# Side-chain swaps in a minibinder against a putative 3-methyladenine DNA glycosylase

The site on this putative 3-methyladenine DNA glycosylase from Bradyrhizobium diazoefficiens posed a mixed chemical problem. A binder had to cover a tyrosine and an isoleucine while accommodating nearby arginines, lysines and a glutamate, whose charges are costly to bury unpaired. All structures and binding outcomes described here were computed, not measured.

Target sequence: MAPTSKTSPPRLGKPLKRAFFGRSVREVAHDLIGATMLVDGVGGLIVEVEAYHHTEPAAHSYNGPTPRNHVMFGPPGFAYVYRSYGIHWCVNFVCEAEGSAAAVLIRALEPTHGIAAMRRRRHLQDVHALCSGPGKLTEALGITIAHNALPLDRPPIALHARTEDLEVATGIRIGITKAVELPWRYGVKGSKFLSKPFPK

Starting binder: RKFNSNVDDYKSADDFLDELVDYLKENGVSEKILDKGRDRFKKKKNKKRKEYLVRKYLRALAERAAEIIEVLKGMTDDQAEEFLDDMVDDL

Predicted starting complex, target first:
């Protein structure tokens, strides 16, 4: 059954397969906007992402592989999960050919599935505040180190292609001091579920 | 000096935050941004939420304070605010 487009979640599109992620990280980032991300059936629409590539200094992979980031250097279509400064989990999707070490950071979701579970995990009720940041969404979905290196096309992770046309905004990335000019932050234009609005 | 990140040594969530803000100010982090965040935190009425934020986010930040201070040194106030907004919930 397909949900309506008003206050209900959109219909789930086709499952995203590994080949989807084998493309340029910027193409993948753009096409992830409006896709649905679920972890054990909990999740929603991806409304904000950032692209990272090993050739620019903001990426974890810029200085080569480490035990922390080795997943980035592996094949596309796997999750790369790390703990940022001991504070929160960040989930990334590895993109491009093996060895390219490019990834898309998931920054915000519009909640559509399992909202009660999200509210319990987040200790708050406001649907806007559940997934409007990279650490917020991973807490809401229950993402931890256990999800690192998992395939994006098999349980517990499910990704579904967007089913509606939407306007994608682009801008500079958040909270970095290097390569700050690159317009590799993508989001749903005008969404109230973004972590930070895009300039008009 | 070294910041005491043991939350149980403080009288309240507000007290922990006050001490952490003072520590960060002493180490060159923007007073404007820190005072703004502190004011928002102190206006919160839900004590369970405040305790959660301290134990989940602020303690972790405090435990890594030296590293975080170094990162912030290279940032404008706007960049620092964005960085901190990403790192801690609801501040």
């Amino acid at each position: 059954m397909a949900p309506t487009s008003k206050t209900s979640p959109p219909r789930l599109g086709k499952p995203l397969k590994r080949a989807f992620f084998g493309r340029s990280v910027r193409e993948v980032a753009h096409d992830l906007i409006g896709a649905t991300m679920l972890v054990d059936g909990v999740g929603g629409l991806i409304v904000e992402v950032e692209a990272y590539h090993h050739t620019e200094p903001a990426a974890h992979s810029y200085n080569g592989p480490t035990p922390r980031n080795h997943v980035m250097f592996g094949p596309p279509g796997f999750a790369y999960v790390y703990r940022s400064y001991g504070i929160h989990w960040c989930v990334n999707f590895v993109c491009e050919a093996e060895g390219s070490a490019a990834a898309v950071l998931i920054r915000a979701l519009e909640p559509t599935h399992g909202i009660a579970a999200m509210r319990r995990r987040r200790h708050l009720q406001d649907v806007h505040a559940l997934c409007s940041g990279p650490g917020k969404l991973t807490e809401a979905l229950g993402i931890t180190i256990a999800h690192n290196a998992l395939p994006l096309d098999r349980p517990p992770i499910a990704l579904h292609a967007r089913t509606e046309d939407l306007e994608v905004a682009t801008g500079i990335r958040i909270g970095i001091t290097k390569a700050v000019e690159l317009p590799w932050r993508y989001g749903v234009k005008g969404s109230k579920f973004l972590s930070k609005p895009f300039p008009k | 000096r070294k910041f005491n990140s043991n939350v149980d040594d403080y009288k309240s969530a507000d007290d922990f935050l006050d001490e952490l803000v003072d520590y960060l100010k002493e180490n060159g982090v923007s007073e404007k941004i820190l005072d703004k965040g502190r004011d928002r935190f102190k206006k919160k009425k839900n004590k369970k939420r405040k305790e959660y934020l301290v134990r989940k986010y602020l303690r972790a930040l405090a435990e890594r304070a030296a590293e975080i201070i170094e990162v912030l040194k290279g940032m404008t106030d706007d960049q620092a605010e964005e960085f901190l907004d990403d790192m801690v919930d609801d501040l």

The 91-residue binder initially engaged target Tyr85, Ile87 and the surrounding charges through its third and fourth helices and their connecting loop. Each candidate carried swaps in the binder and was compared with the working design, the best one so far.

(1) Glutamate 82 to arginine replaced a residue that touched target Ile174 and formed a salt bridge with target Lys196. The swap was predicted to be deleterious, with some doubt, and was dropped. No reliable pose emerged, but charge reversal may have turned attraction to the lysine into repulsion.

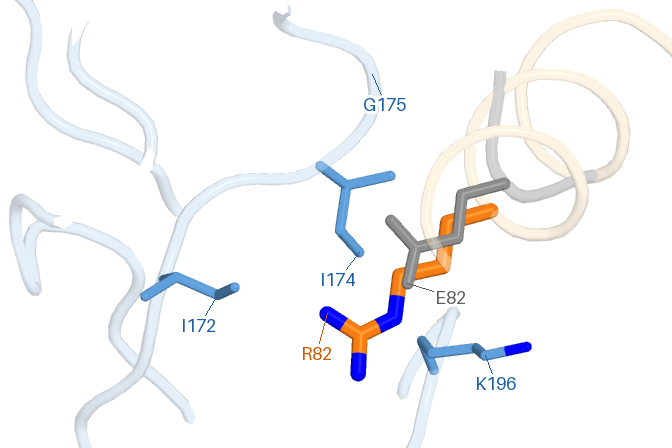
Glutamate 82 (gray) to arginine (orange), with target Ile172, Ile174, Gly175 and Lys196 in blue. Dashes in these pictures mark polar contacts in a single prediction; the text follows the consensus of the predictions, so the two can differ.

(2) Alanine 60 to asparagine, phenylalanine 83 to leucine and aspartate 86 to methionine came together. Ala60 had touched target Ile87, Phe83 target Tyr85, and Asp86 target His88, Arg107 and Pro134. This candidate was predicted to bind more weakly. Its placement was uncertain; losing aromatic packing or the aspartate's salt bridge could have contributed.

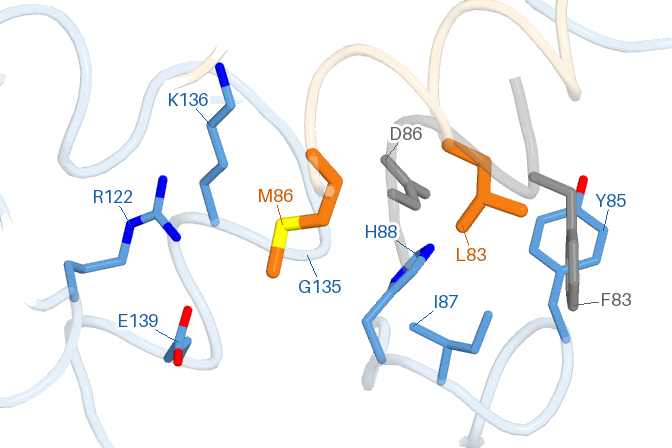
Aspartate 86 to methionine and phenylalanine 83 to leucine, old binder overlaid on the new pose, near target Tyr85, Ile87, His88 and Lys136.

(3) Lysine 43 to glycine and isoleucine 69 to valine, at positions without steady target contact, accompanied glutamate 82 to glutamine, beside target Ile174 and Lys196. A weaker binder was expected. The complex could not be modelled reliably, though the salt bridge at position 82 was again a plausible loss.

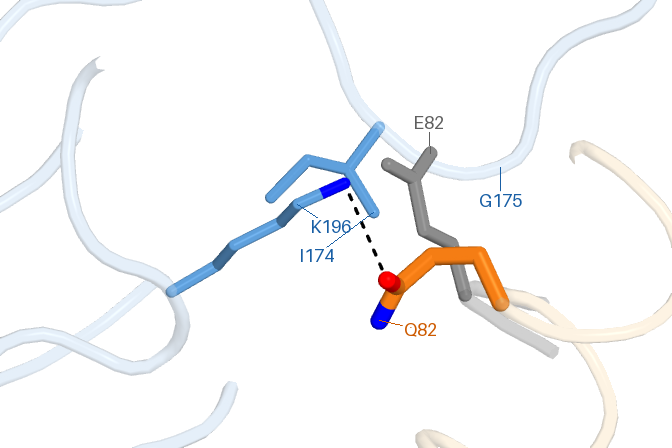
Glutamate 82 to glutamine, with target Ile174, Gly175 and Lys196.

(4) Arginine 64 to leucine altered a side chain resting against target Tyr85. The swap was predicted to destabilize the complex. New contacts could not be assigned, but a purely hydrophobic group apparently could not replace the long, charged arginine in this setting.

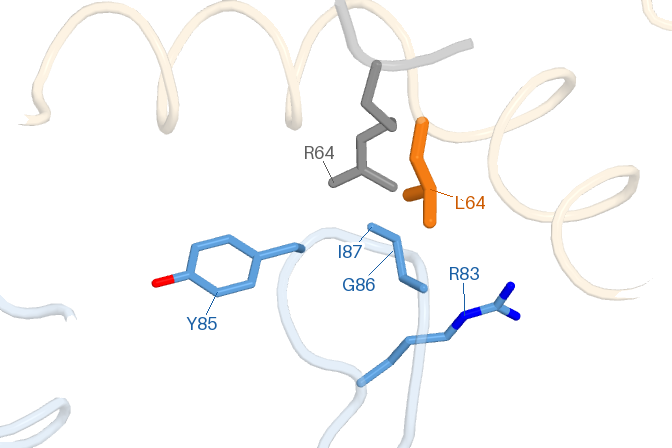
Arginine 64 to leucine, with target Arg83, Tyr85, Gly86 and Ile87.

(5) This candidate combined leucine 61 to phenylalanine, arginine 64 to methionine and isoleucine 69 to glutamate. Leu61 had grazed target Ile87, Arg64 had lain against target Tyr85, and Ile69 had no steady partner. Weaker binding was predicted, with no dependable pose. Removing the arginine may have sufficed, given candidate 4.

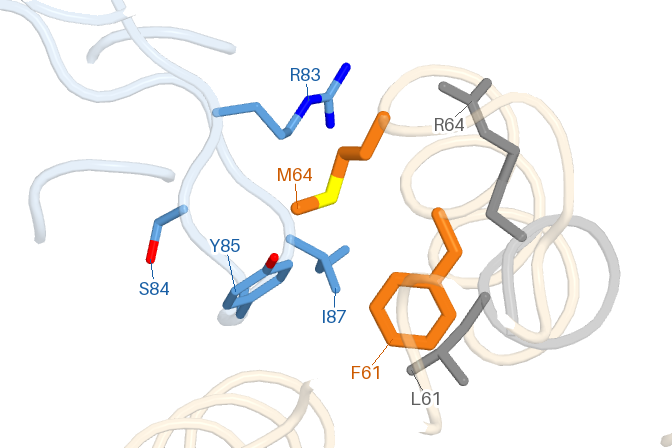
Arginine 64 to methionine and leucine 61 to phenylalanine, old binder overlaid on the new pose, with target Arg83, Ser84, Tyr85 and Ile87.

(6) Methionine 75 to threonine, methionine 87 to phenylalanine and aspartate 89 to tryptophan were combined. Met75 had touched target Thr177, Met87 had nestled among target Ser84, Tyr85, Ile87 and His88, and Asp89 had paired with target Arg122. The set was predicted to be deleterious. Its geometry was unresolved; crowding by rigid rings or the lost salt bridge were possible causes.

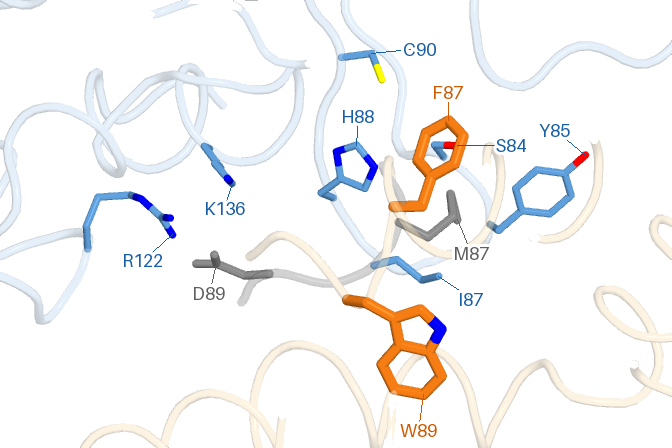
Methionine 87 to phenylalanine and aspartate 89 to tryptophan, with target Tyr85, Ile87, His88, Arg122 and Lys136.

(7) Alanine 60 to phenylalanine, aspartate 86 to tyrosine and methionine 87 to histidine changed residues around target Ile87 and His88, including the partner of target Arg107. The candidate was expected to be a weaker binder, so the starting sequence remained the working design. No clear pose was found, perhaps because three new rings fitted poorly together.

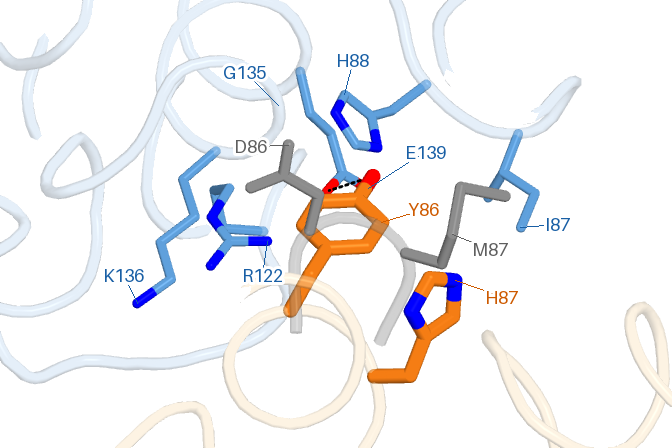
Aspartate 86 to tyrosine and methionine 87 to histidine, old binder overlaid on the new pose, with target Ile87, His88, Arg122 and Lys136.

(8) Lysine 43 to glycine, isoleucine 68 to glycine and isoleucine 69 to glutamate were made together. Only Ile68 had steadily touched the target, at Tyr85. This candidate was predicted to bind far more tightly and became the working design. The binder shifted: its Arg64 moved from target Tyr85 to target Arg83, and its Glu67 also left the tyrosine. None of the new residues made steady contact, so glycine may have acted by letting the loop rearrange, although no swap was isolated.

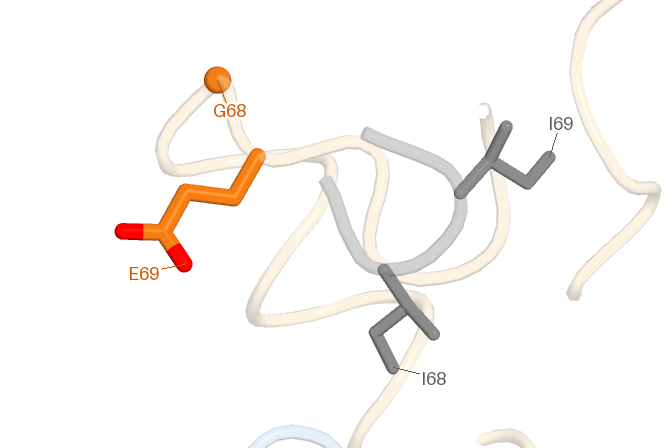
Isoleucine 68 to glycine and isoleucine 69 to glutamate, old binder overlaid on the new pose, with no target residue close enough to draw.

(9) Tyrosine 52 to valine, alanine 60 to tyrosine and aspartate 90 to glutamine replaced partners of target His123, Ile87 and Arg122, respectively. They were predicted to destabilize the complex greatly. Without a trustworthy pose, the loss of binder Tyr52's hydrogen bond and Asp90's salt bridge remained only a possible explanation.

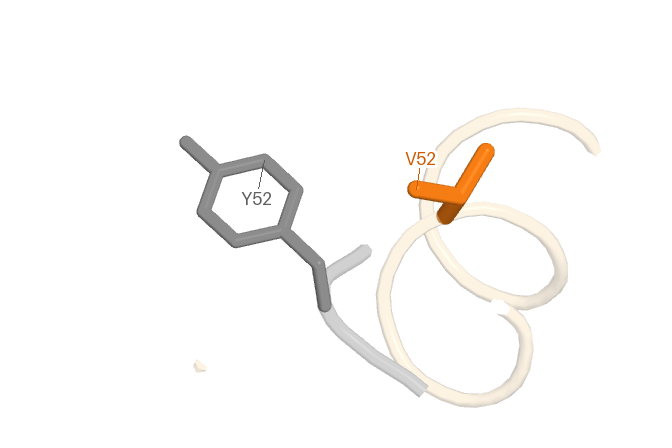
Tyrosine 52 to valine, old binder overlaid on the new pose, with no target residue in drawing range.

(10) Tyrosine 52 to arginine, alanine 60 to arginine and glutamine 79 to glutamate changed residues touching target His123, Ile87 and Tyr85, respectively. A much weaker binder was expected. It could not be placed reliably, and the effects of the three new charges could not be separated.

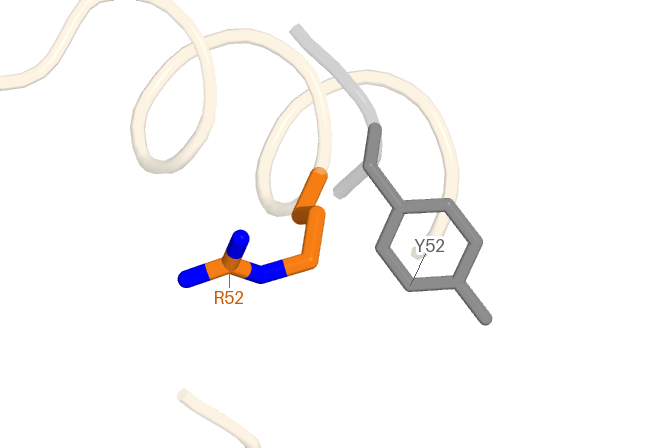
Tyrosine 52 to arginine, old binder overlaid on the new pose, with no target residue near enough to show.

(11) Lysine 56 to arginine, tyrosine 57 to leucine and alanine 60 to glutamate altered three residues lying against target Ile87; the lysine also paired with target Glu139. The candidate was predicted to bind far more weakly. Its contacts were indeterminate, but packing around the isoleucine may have suffered, and the new acid may have repelled target Glu139.

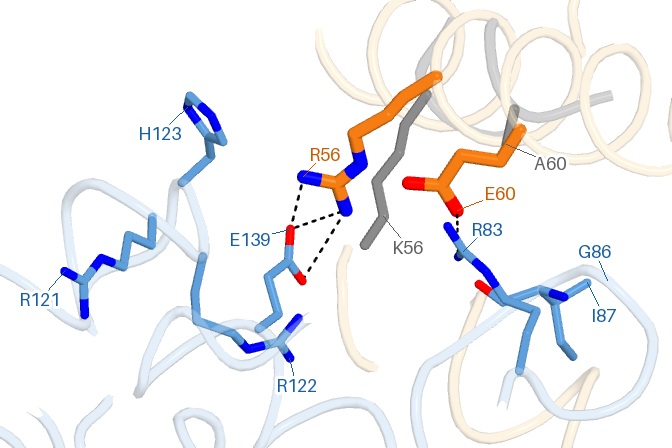
Lysine 56 to arginine and alanine 60 to glutamate, with target Arg83, Ile87, Arg122 and Glu139.

(12) Arginine 55 to lysine conserved the charge at a position with no steady target contact. The swap was predicted to be deleterious. The lysine likewise found no partner, while binder Arg49 lost its hydrogen bond to the backbone of target Arg122 and settled against target His123. Other contacts were gained, leaving the result without a clear explanation.

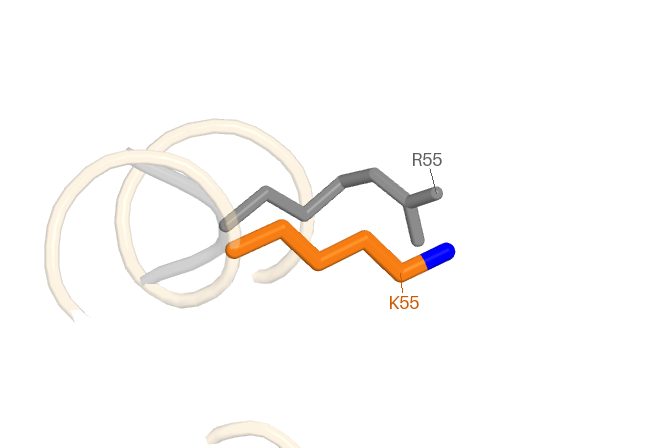
Arginine 55 to lysine, with no target residue close enough to draw.

(13) Arginine 64 to glutamine replaced a residue that lay against target Arg83, despite their like charges, and hydrogen-bonded to the backbone of target Gly86. Much weaker binding was predicted, and candidate 8 remained the working design. No convincing pose resulted. In this setting, the arginine's reach apparently outweighed any repulsion.

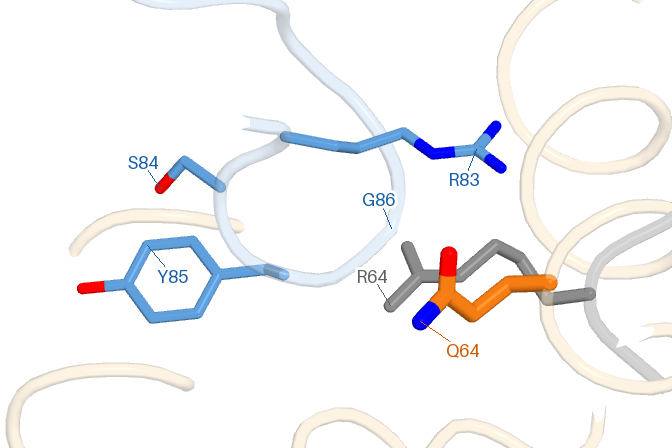
Arginine 64 to glutamine, with target Arg83, Ser84, Tyr85 and Gly86.

(14) Glutamate 82 to arginine recurred, with the glutamate now only brushing target Tyr85. The swap was predicted to be beneficial and was carried forward. The arginine lay against target Tyr85 and Gly175, hydrogen-bonding to the tyrosine and the glycine's backbone. Unlike in candidate 1, there was no salt bridge to lose, which probably explained the difference.

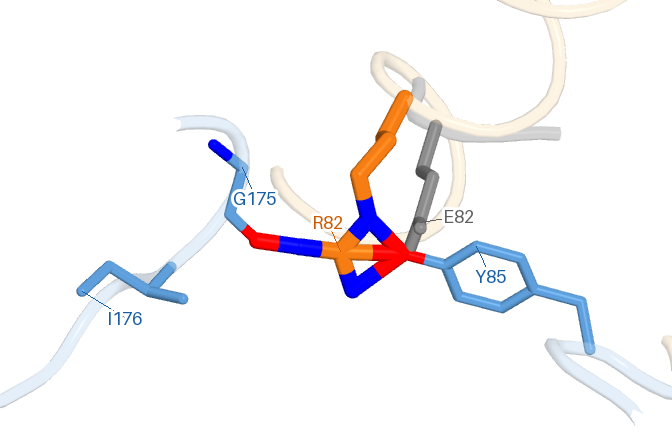
Glutamate 82 to arginine, with target Tyr85, Gly175 and Ile176.

(15) Alanine 60 to arginine, arginine 64 to alanine and arginine 82 to glutamate came together. Ala60 had touched target Ile87, Arg64 target Arg83 and Gly86, and Arg82 target Tyr85 and Gly175. The combination was predicted to stabilize the complex greatly and became the working design. In a shifted pose, binder Arg60 paired with target Glu139 and hydrogen-bonded to the backbone of target Ile87. Binder Ala64 touched target Arg83, which gained a salt bridge from binder Glu67, and binder Glu82 paired with target Arg107. Better charge matching was the likely benefit, with Arg60 perhaps supplying an anchor that made Arg64 dispensable. No single swap could be credited, and Arg60 had also appeared in candidate 10.

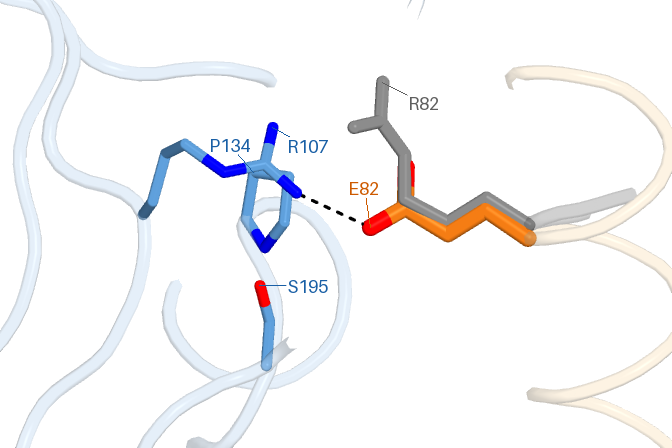
Arginine 82 to glutamate, old binder overlaid on the new pose, with target Arg107, Pro134 and Ser195.

(16) Tyrosine 52 to arginine, alone this time, replaced a ring that touched and hydrogen-bonded to target His123. The swap was predicted to be neutral and was not kept. Arginine preserved the packing without the hydrogen bond, while binder Asp78 gained one to the backbone of target Gly175, possibly compensating.

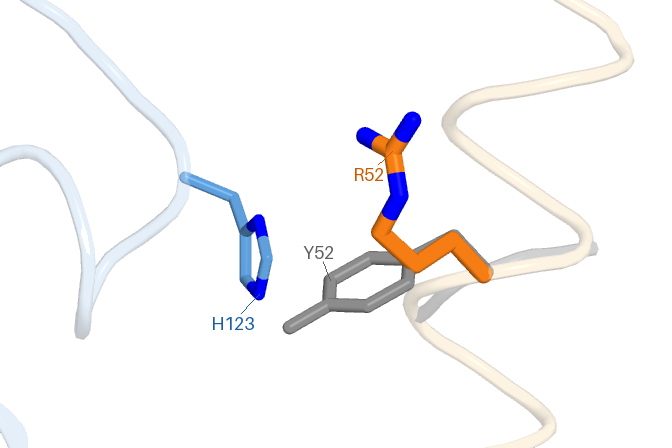
Tyrosine 52 to arginine, with target His123.

Candidate 15 was the best design overall and was predicted to bind far more tightly than the start. It carried Gly43, Arg60, Ala64, Gly68 and Glu69, with position 82 restored to glutamate.

Final binder: RKFNSNVDDYKSADDFLDELVDYLKENGVSEKILDKGRDRFKGKKNKKRKEYLVRKYLRRLAEAAAEGEEVLKGMTDDQAEEFLDDMVDDL

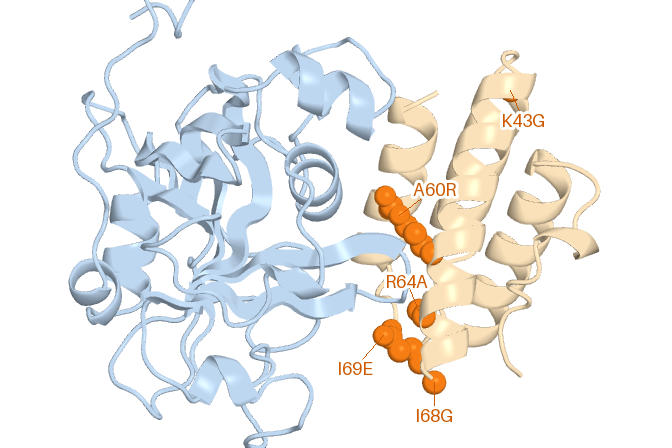
The final complex, with the target pale blue, the binder pale orange and side chains differing from the start as orange spheres.

The predictions favored a binder that covered target Tyr85 and Ile87 and paired the charges around them. Binder Met75 and Gln79 supplied packing and hydrogen bonding at the tyrosine, and aromatic Tyr57 and Phe83 covered the isoleucine. Basic side chains at binder positions 56 and 60 met target Glu139. Acids at 67 and 69 met target Arg83, while those at 82, 86 and 90 met target Arg107, Lys136 and Arg122, respectively. Position 52 accepted tyrosine or arginine against target His123.

Small residues at binder positions 64 and 68 were favored within combinations that shifted the pose. The predictions disfavored replacing Arg64 alone with leucine or glutamine, along with combinations that put a ring or an acid at 60, put rings at 87, or removed the acids at 86, 89 or 90. The preferred charge at 82 appeared to depend on the pose, so a swap rejected in one arrangement could merit retesting in another.